# Fitting a nanobody to a helix and its loops on a CIDE-N domain

A helix that mixes greasy and charged side chains poses an awkward chemical problem: a binder must cover the nonpolar patches without leaving polar groups stranded away from water. The site on this CIDE-N domain-containing protein from Ignelater luminosus offered such a surface, with tyrosine, valine and leucine near asparagine, lysine and glutamate, and polar loops on either side.

Target sequence: MSLLFKVWNITRQKKVFVVLNSDDQQLYVNLVLKASEKLELDGSTLVLESDGTIIDDDHVLRHLEKETLILLEKDQKWICATSGLNLSTCSTETK

Starting nanobody (VHH): EVQLQASGGGLVQPGGSLRLSCAASGIISSHMLMSWYRQAPGKQREVVATILYNGRAFYQDSVEGRFTISRDMAKNTVYLQMNSLKPEDTAVYFCNAYDYLDPSLNYWGQGTQVTVSS

Predicted complex (target, then binder):
Amino acid sequence: MSLLFKVWNITRQKKVFVVLNSDDQQLYVNLVLKASEKLELDGSTLVLESDGTIIDDDHVLRHLEKETLILLEKDQKWICATSGLNLSTCSTETK
Amino acid sequence: EVQLQASGGGLVQPGGSLRLSCAASGIISSHMLMSWYRQAPGKQREVVATILYNGRAFYQDSVEGRFTISRDMAKNTVYLQMNSLKPEDTAVYFCNAYDYLDPSLNYWGQGTQVTVSS
């Protein structure tokens, strides 16, 4: 069985699919490496595209096929999607 | 073609340490993951630790903090330092080299037995 993941870069301008074998014991590592190669970046951290939640667990990852993921490089921080010209509507944690 | 030779297994008491070595012959590309797997009696083979070409390492939860994977590029050798060994770590340990861009390039060494028993 195969798993299919949609992975974007931090700006959401480059977008790829990655296929993994569902029996793979190293899903997270393989996803990061394959996505890094396809996106042409040095990937470090996977996060949910929607809210920036960090993903680093194979068991969690198996439940996320329907979600879009972002692959961050070292020292990058998740940014919300820009909604038109009003950046105050970006979803961030309340201070 | 890559050939892998694992060594360093043995019998040790709980709390002891062992260092496994995996010597590679042939070229290990920058796309190859170097990993240690283990297989306990009656269980499936499972990944224990992986080291990337850039030195970043990943560990199974049950060994994190106790095991350290490292590599010596000059000697073309990967090590697994196993500290605070437990009876649950008893298994045959295998070295693996896997190219994540070309899955047909997947090489296994012969296993080395690690036994943790009082």

Nothing here was measured; every structure and every effect on binding is a prediction. Residues are numbered sequentially along each chain, not by an antibody scheme. Each round made one or two swaps in the template, the best design so far. The starting nanobody could not be placed reliably on the target.

## Round 1: Y100F

Y100F, in CDR3, was expected to enhance affinity. The model now settled into a credible pose, with F100 against target L33 and K34. Phenylalanine is tyrosine without the hydroxyl, and a purely nonpolar ring probably suited the leucine and the hydrocarbon stem of the lysine. This variant became the template.

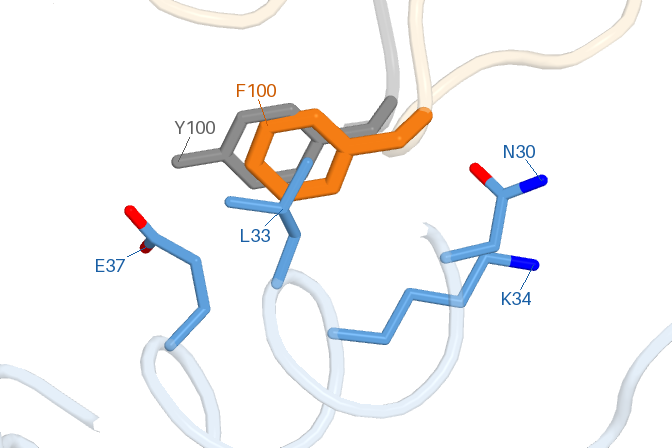
Y100F near target N30, L33, K34 and E37, with the old side chain gray, the new one orange and target residues blue. Dashes in these pictures mark polar contacts in a single prediction; the discussion ignores those that don't recur across predictions.

## Round 2: R56Y

Predictions pointed to sharply reduced affinity for R56Y in CDR2. The arginine had hydrogen-bonded to the backbone of target S44, whereas the tyrosine variant found no dependable pose. A rigid ring presumably could not reproduce arginine's flexible reach and donor groups. R56 stayed.

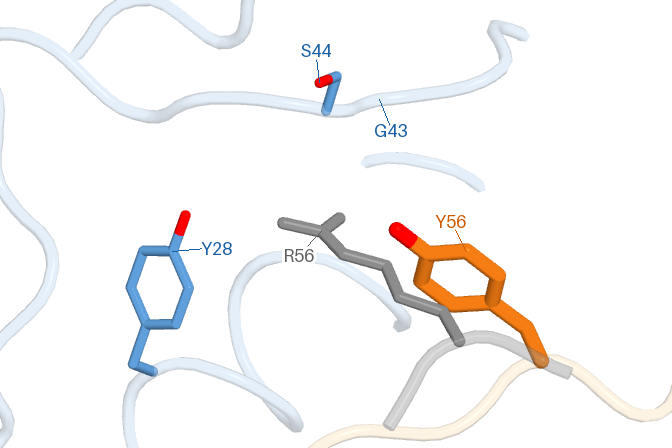
R56Y beside target Y28, G43 and S44.

## Round 3: F58Y

F58Y, also in CDR2, was expected to reduce affinity. F58 had rested on target V29, and with tyrosine the pose became uncertain. The added hydroxyl may have been unwelcome beside a nonpolar patch, and the swap was dropped.

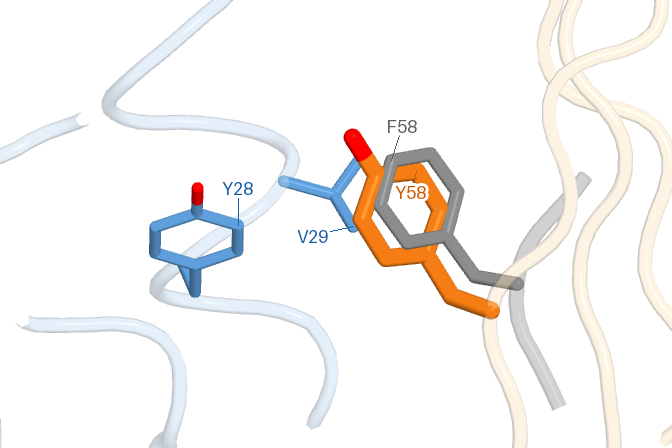
F58Y with target Y28 and V29.

## Round 4: S35Y and L101D

Together, S35Y in CDR1 and L101D in CDR3 brought a large reduction in expected affinity. S35 had hydrogen-bonded to target Q26 and L101 had leaned on target E37, but the variant had no reliable placement. Tyrosine may have crowded the glutamine, or aspartate may have repelled the glutamate. Neither was tested alone, and neither was kept.

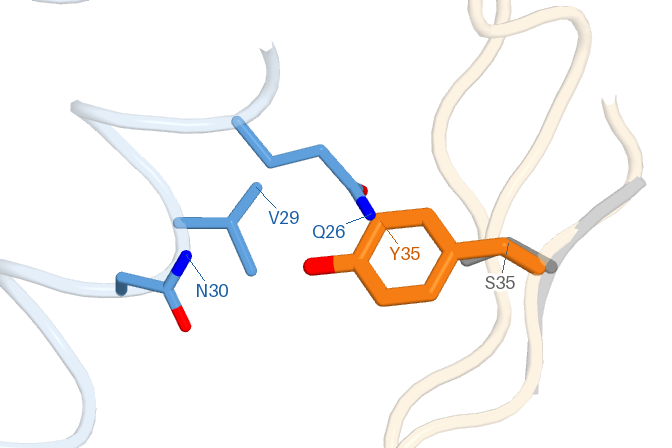
S35Y, laid onto the earlier design's pose, near target Q26, V29 and N30.

## Round 5: S30R

The CDR1 swap S30R was expected to enhance affinity and entered the template. Neither serine nor arginine touched the target consistently in these models, so direct contacts did not explain the gain.

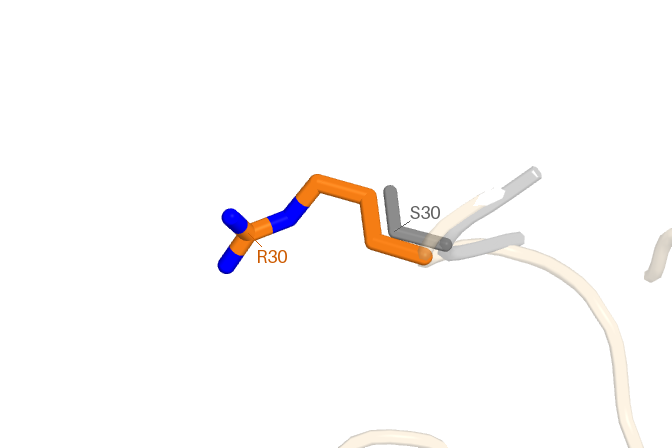
S30R, with no target residue close enough to be drawn.

## Round 6: L33I

Expected affinity rose with L33I in the nanobody's CDR1. The leucine had touched target V29 and L33, while isoleucine touched only target L33. Its branch closer to the backbone may have given a better fit despite the lost contact. The swap was carried forward.

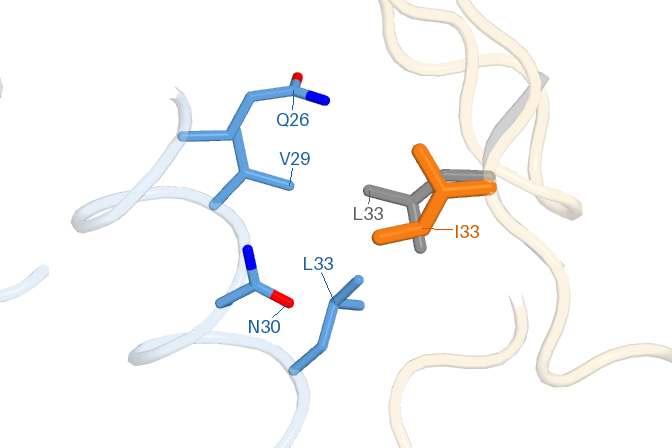
Nanobody L33I among target Q26, V29, N30 and L33.

## Round 7: R30S and T50L

Pairing the reversal R30S with T50L in CDR2 was expected to reduce affinity greatly. In the current template, R30 formed a salt bridge with target E37, and T50 both nestled against target Q26 and hydrogen-bonded to it. The swaps removed the charge and the hydroxyl behind those bonds, and no convincing pose remained. Either could have been responsible, so both were set aside.

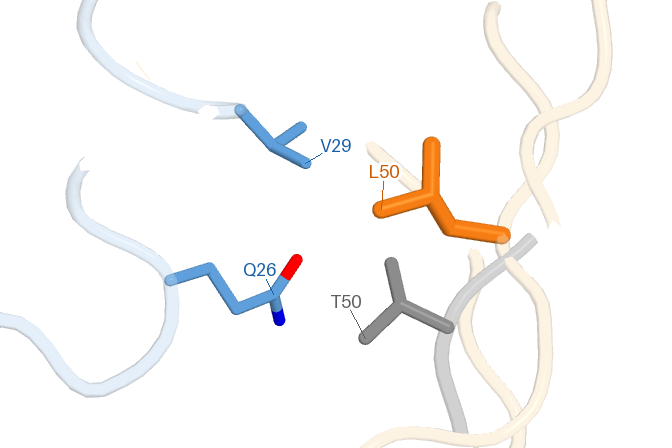
T50L next to target Q26 and V29.

## Round 8: F58Y

Tried on the newer template, F58Y was again expected to reduce affinity. Both rings lay against target Y28 and V29, but nanobody I33 lost touch with target L33. The hydroxyl may have nudged the interface out of register. F58 was retained.

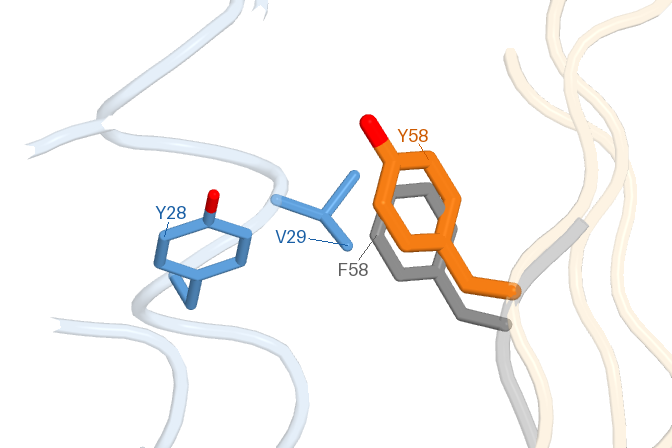
F58Y alongside target Y28 and V29.

## Round 9: L101F

A steep reduction in affinity was predicted for L101F. Leucine had contacted target E37, and phenylalanine reached K34 as well, but nanobody I33 parted from target L33. The larger ring may have gained its contact by propping the surfaces apart. Leucine stayed.

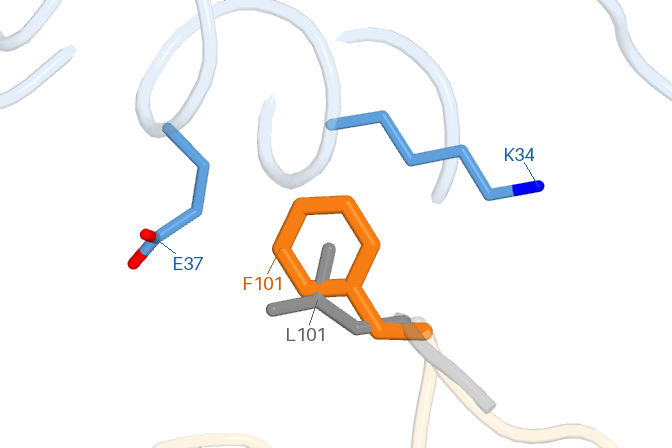
L101F near target K34 and E37.

## Round 10: F58Y and D102N

Combining F58Y with D102N in CDR3 was expected to reduce affinity. Y58 still met target Y28 and V29, and nanobody I33 again lost target L33. Position 102 had no lasting contact as either residue. The result resembled F58Y alone, giving no sign of a rescue by D102N, and both were discarded.

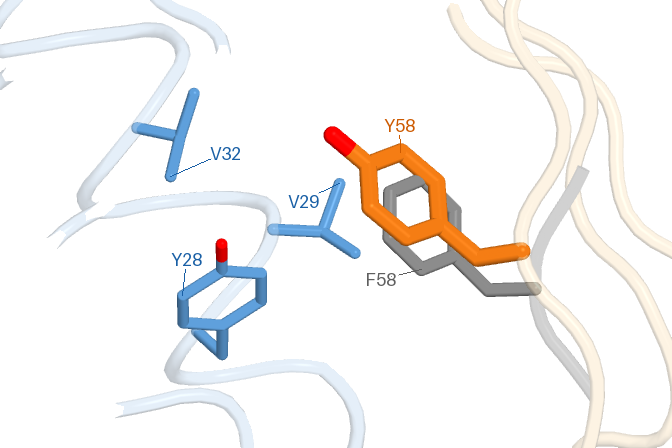
F58Y with target Y28, V29 and V32.

## Round 11: T50K

With T50K, expected affinity fell a long way. Threonine's close, hydrogen-bonded fit to target Q26 gave way to an unresolved pose. A long, charged lysine probably could not occupy a spot suited to a small polar side chain, so T50 remained.

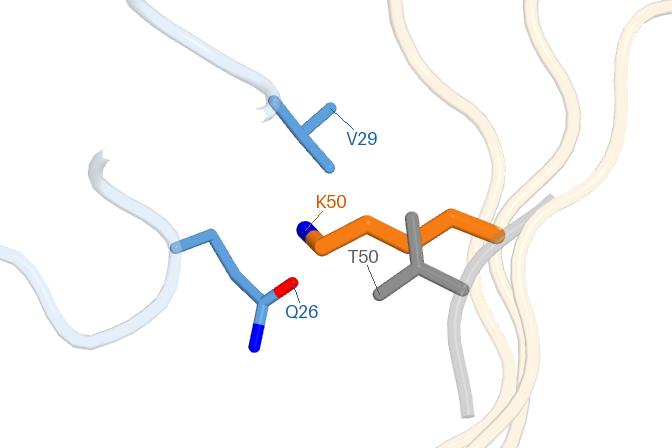
T50K beside target Q26 and V29.

## Round 12: Y98W

Y98W in CDR3 was expected to reduce affinity severely and was rejected. Tyrosine had hydrogen-bonded to target N30, whereas tryptophan only pressed against it. The bulky double ring may have fitted poorly in these polar surroundings.

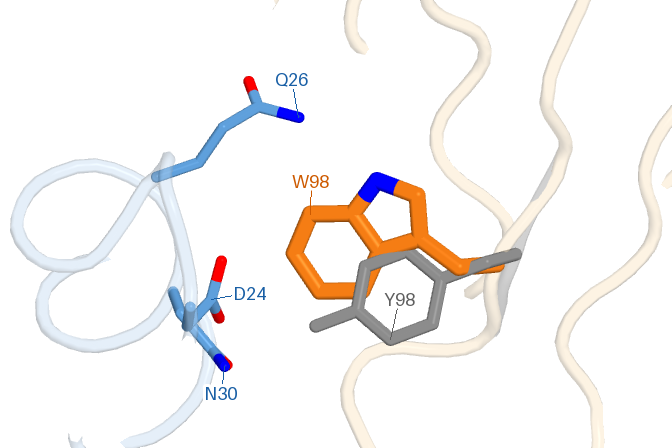
Y98W near target D24, Q26 and N30.

## Round 13: A57T and Y98N

A57T in CDR2, together with Y98N, was expected to enhance affinity, and both joined the template. Position 57 made no persistent target contact before or after, and N98 gave up the hydrogen bond to target N30. The contacts did not account for the gain, and neither swap could be credited alone. That bond was evidently dispensable here, which suggested that bulk had been tryptophan's main problem.

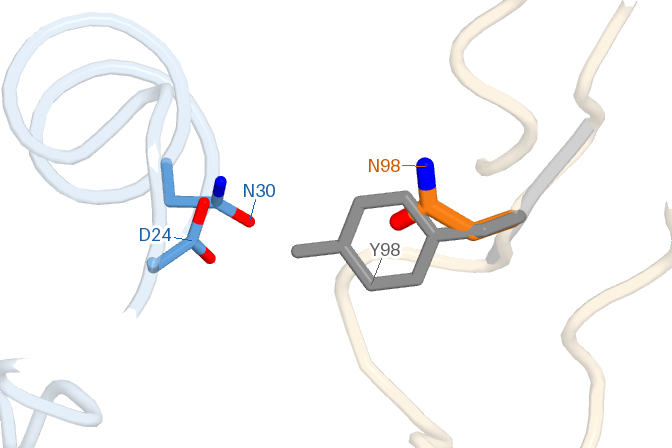
Y98N near target D24 and N30.

## Round 14: R56Q

For R56Q, the expectation was greatly reduced affinity. Arginine's bond to the target S44 backbone vanished, and glutamine held no regular contact. Although it can donate hydrogen bonds, glutamine is shorter and uncharged and probably fell short. Arginine was kept.

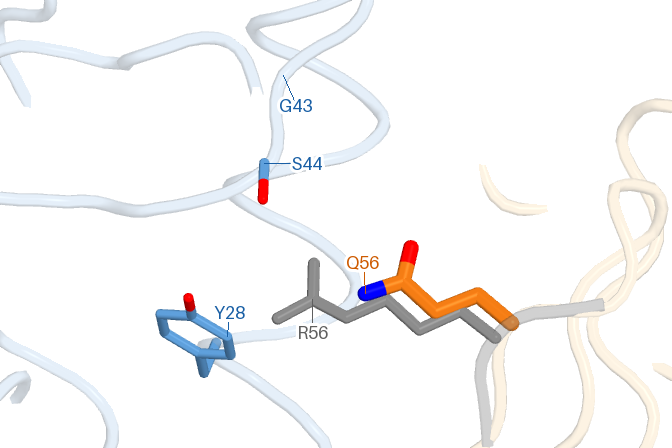
R56Q with target Y28, G43 and S44.

## Round 15: L52V and R56T

The CDR2 pair L52V and R56T was expected to reduce affinity substantially. Valine preserved leucine's contact with target L33, but threonine lost the bond to target S44. Earlier rounds made the missing arginine the likelier cause, though valine could have contributed. The template was unchanged.

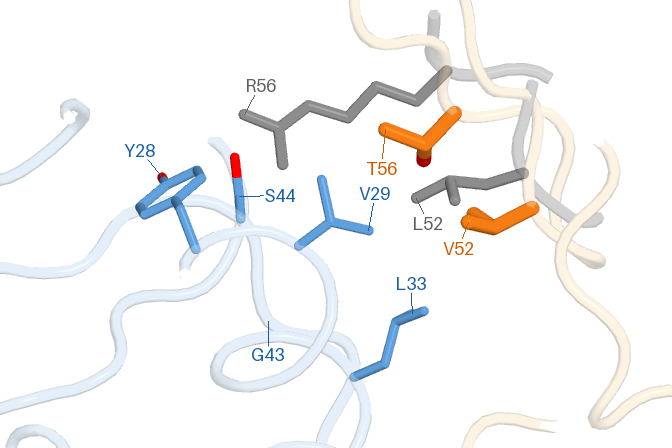
L52V and R56T near target Y28, V29, L33, G43 and S44.

## Round 16: R30L

Predicted affinity dropped heavily with R30L. The salt bridge to target E37 disappeared, and leucine found no stable partner. This suggested that the positive charge mattered, even though the bridge had been absent when arginine first arrived. R30 stayed.

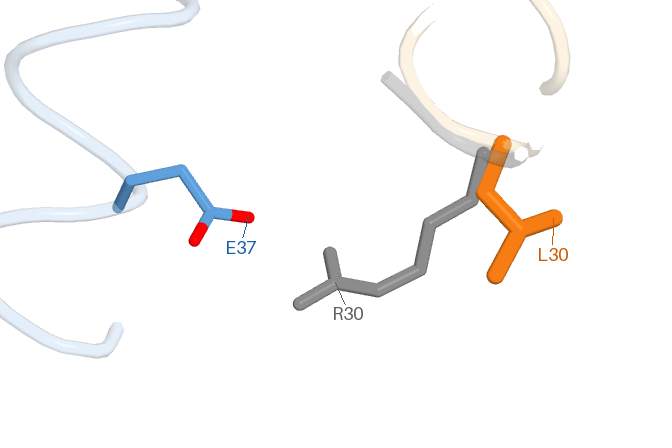
R30L and target E37.

## Round 17: L52I

L52I was expected to leave affinity essentially unchanged. Both isomers sat against target L33, and in the variant nanobody Y53 also touched that leucine and hydrogen-bonded to target D42. The extra contacts brought no clear benefit, so the template kept L52.

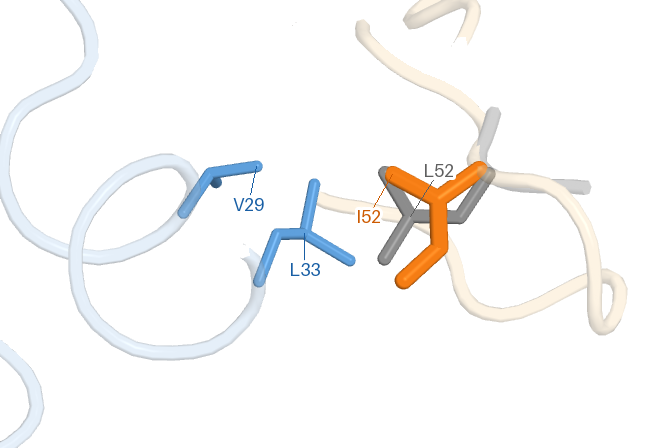
L52I beside target V29 and L33.

## Round 18: N54S and F58L

Much reduced affinity was expected from N54S with F58L, both in CDR2. N54 had only grazed target D42, and serine lost that contact. L58 still met target Y28 and V29, though perhaps less fully than a flat ring. The two effects could not be separated, and neither swap was adopted.

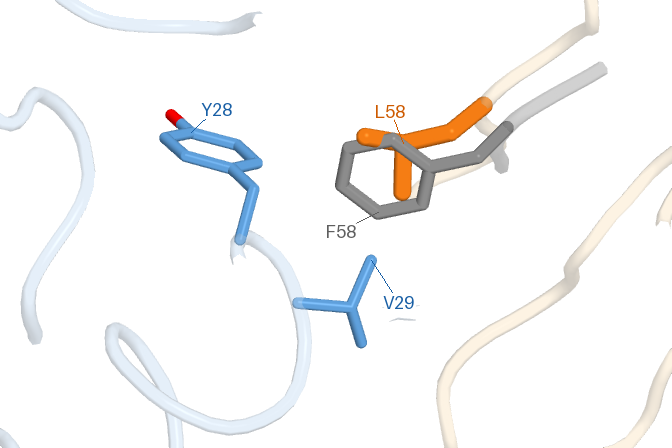
F58L against target Y28 and V29.

## The resulting design

The best design overall came from round 13 and carried S30R, L33I, A57T, Y98N and Y100F. Its predicted affinity was far above that of the start, and its interface was modelled with confidence.

Final nanobody: EVQLQASGGGLVQPGGSLRLSCAASGIISRHMIMSWYRQAPGKQREVVATILYNGRTFYQDSVEGRFTISRDMAKNTVYLQMNSLKPEDTAVYFCNANDFLDPSLNYWGQGTQVTVSS

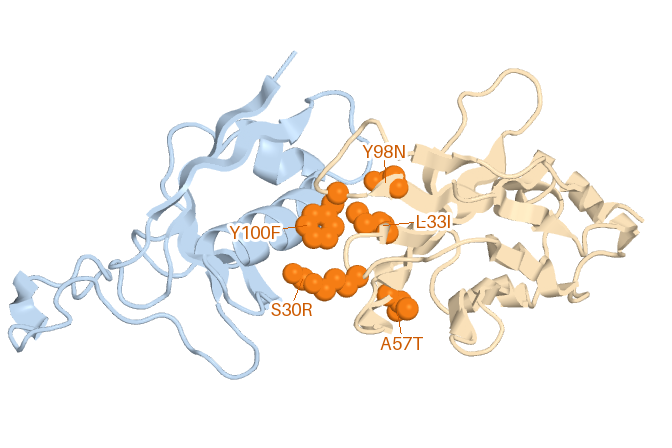
The whole final complex, with the target pale blue, the nanobody pale orange and side chains that differ from the start as orange spheres.

## What the predictions favor

The models favored nonpolar cover for the target helix. Nanobody I33, L52 and F100 gathered around target L33, with F100 extending to K34 and E37. Nanobody F58 covered target Y28 and V29, and L101 lay against target E37. Phenylalanine was preferred to tyrosine at 58 and 100, while 52 accepted leucine or isoleucine.

Polar anchors surrounded this core. The small hydroxyl side chains of nanobody S35 and T50 bonded to target Q26, and the framework backbone at R45 and V47 bonded to target Q25. Arginine was favored at 30, opposite target E37, and at 56, where it reached the target S44 backbone.

The predictions argued against replacing either arginine, adding a hydroxyl at 58, or introducing lysine at 50, tryptophan at 98 or phenylalanine at 101. Additional contacts were no guarantee of higher predicted affinity, so each swap was best judged by its effect on the whole interface.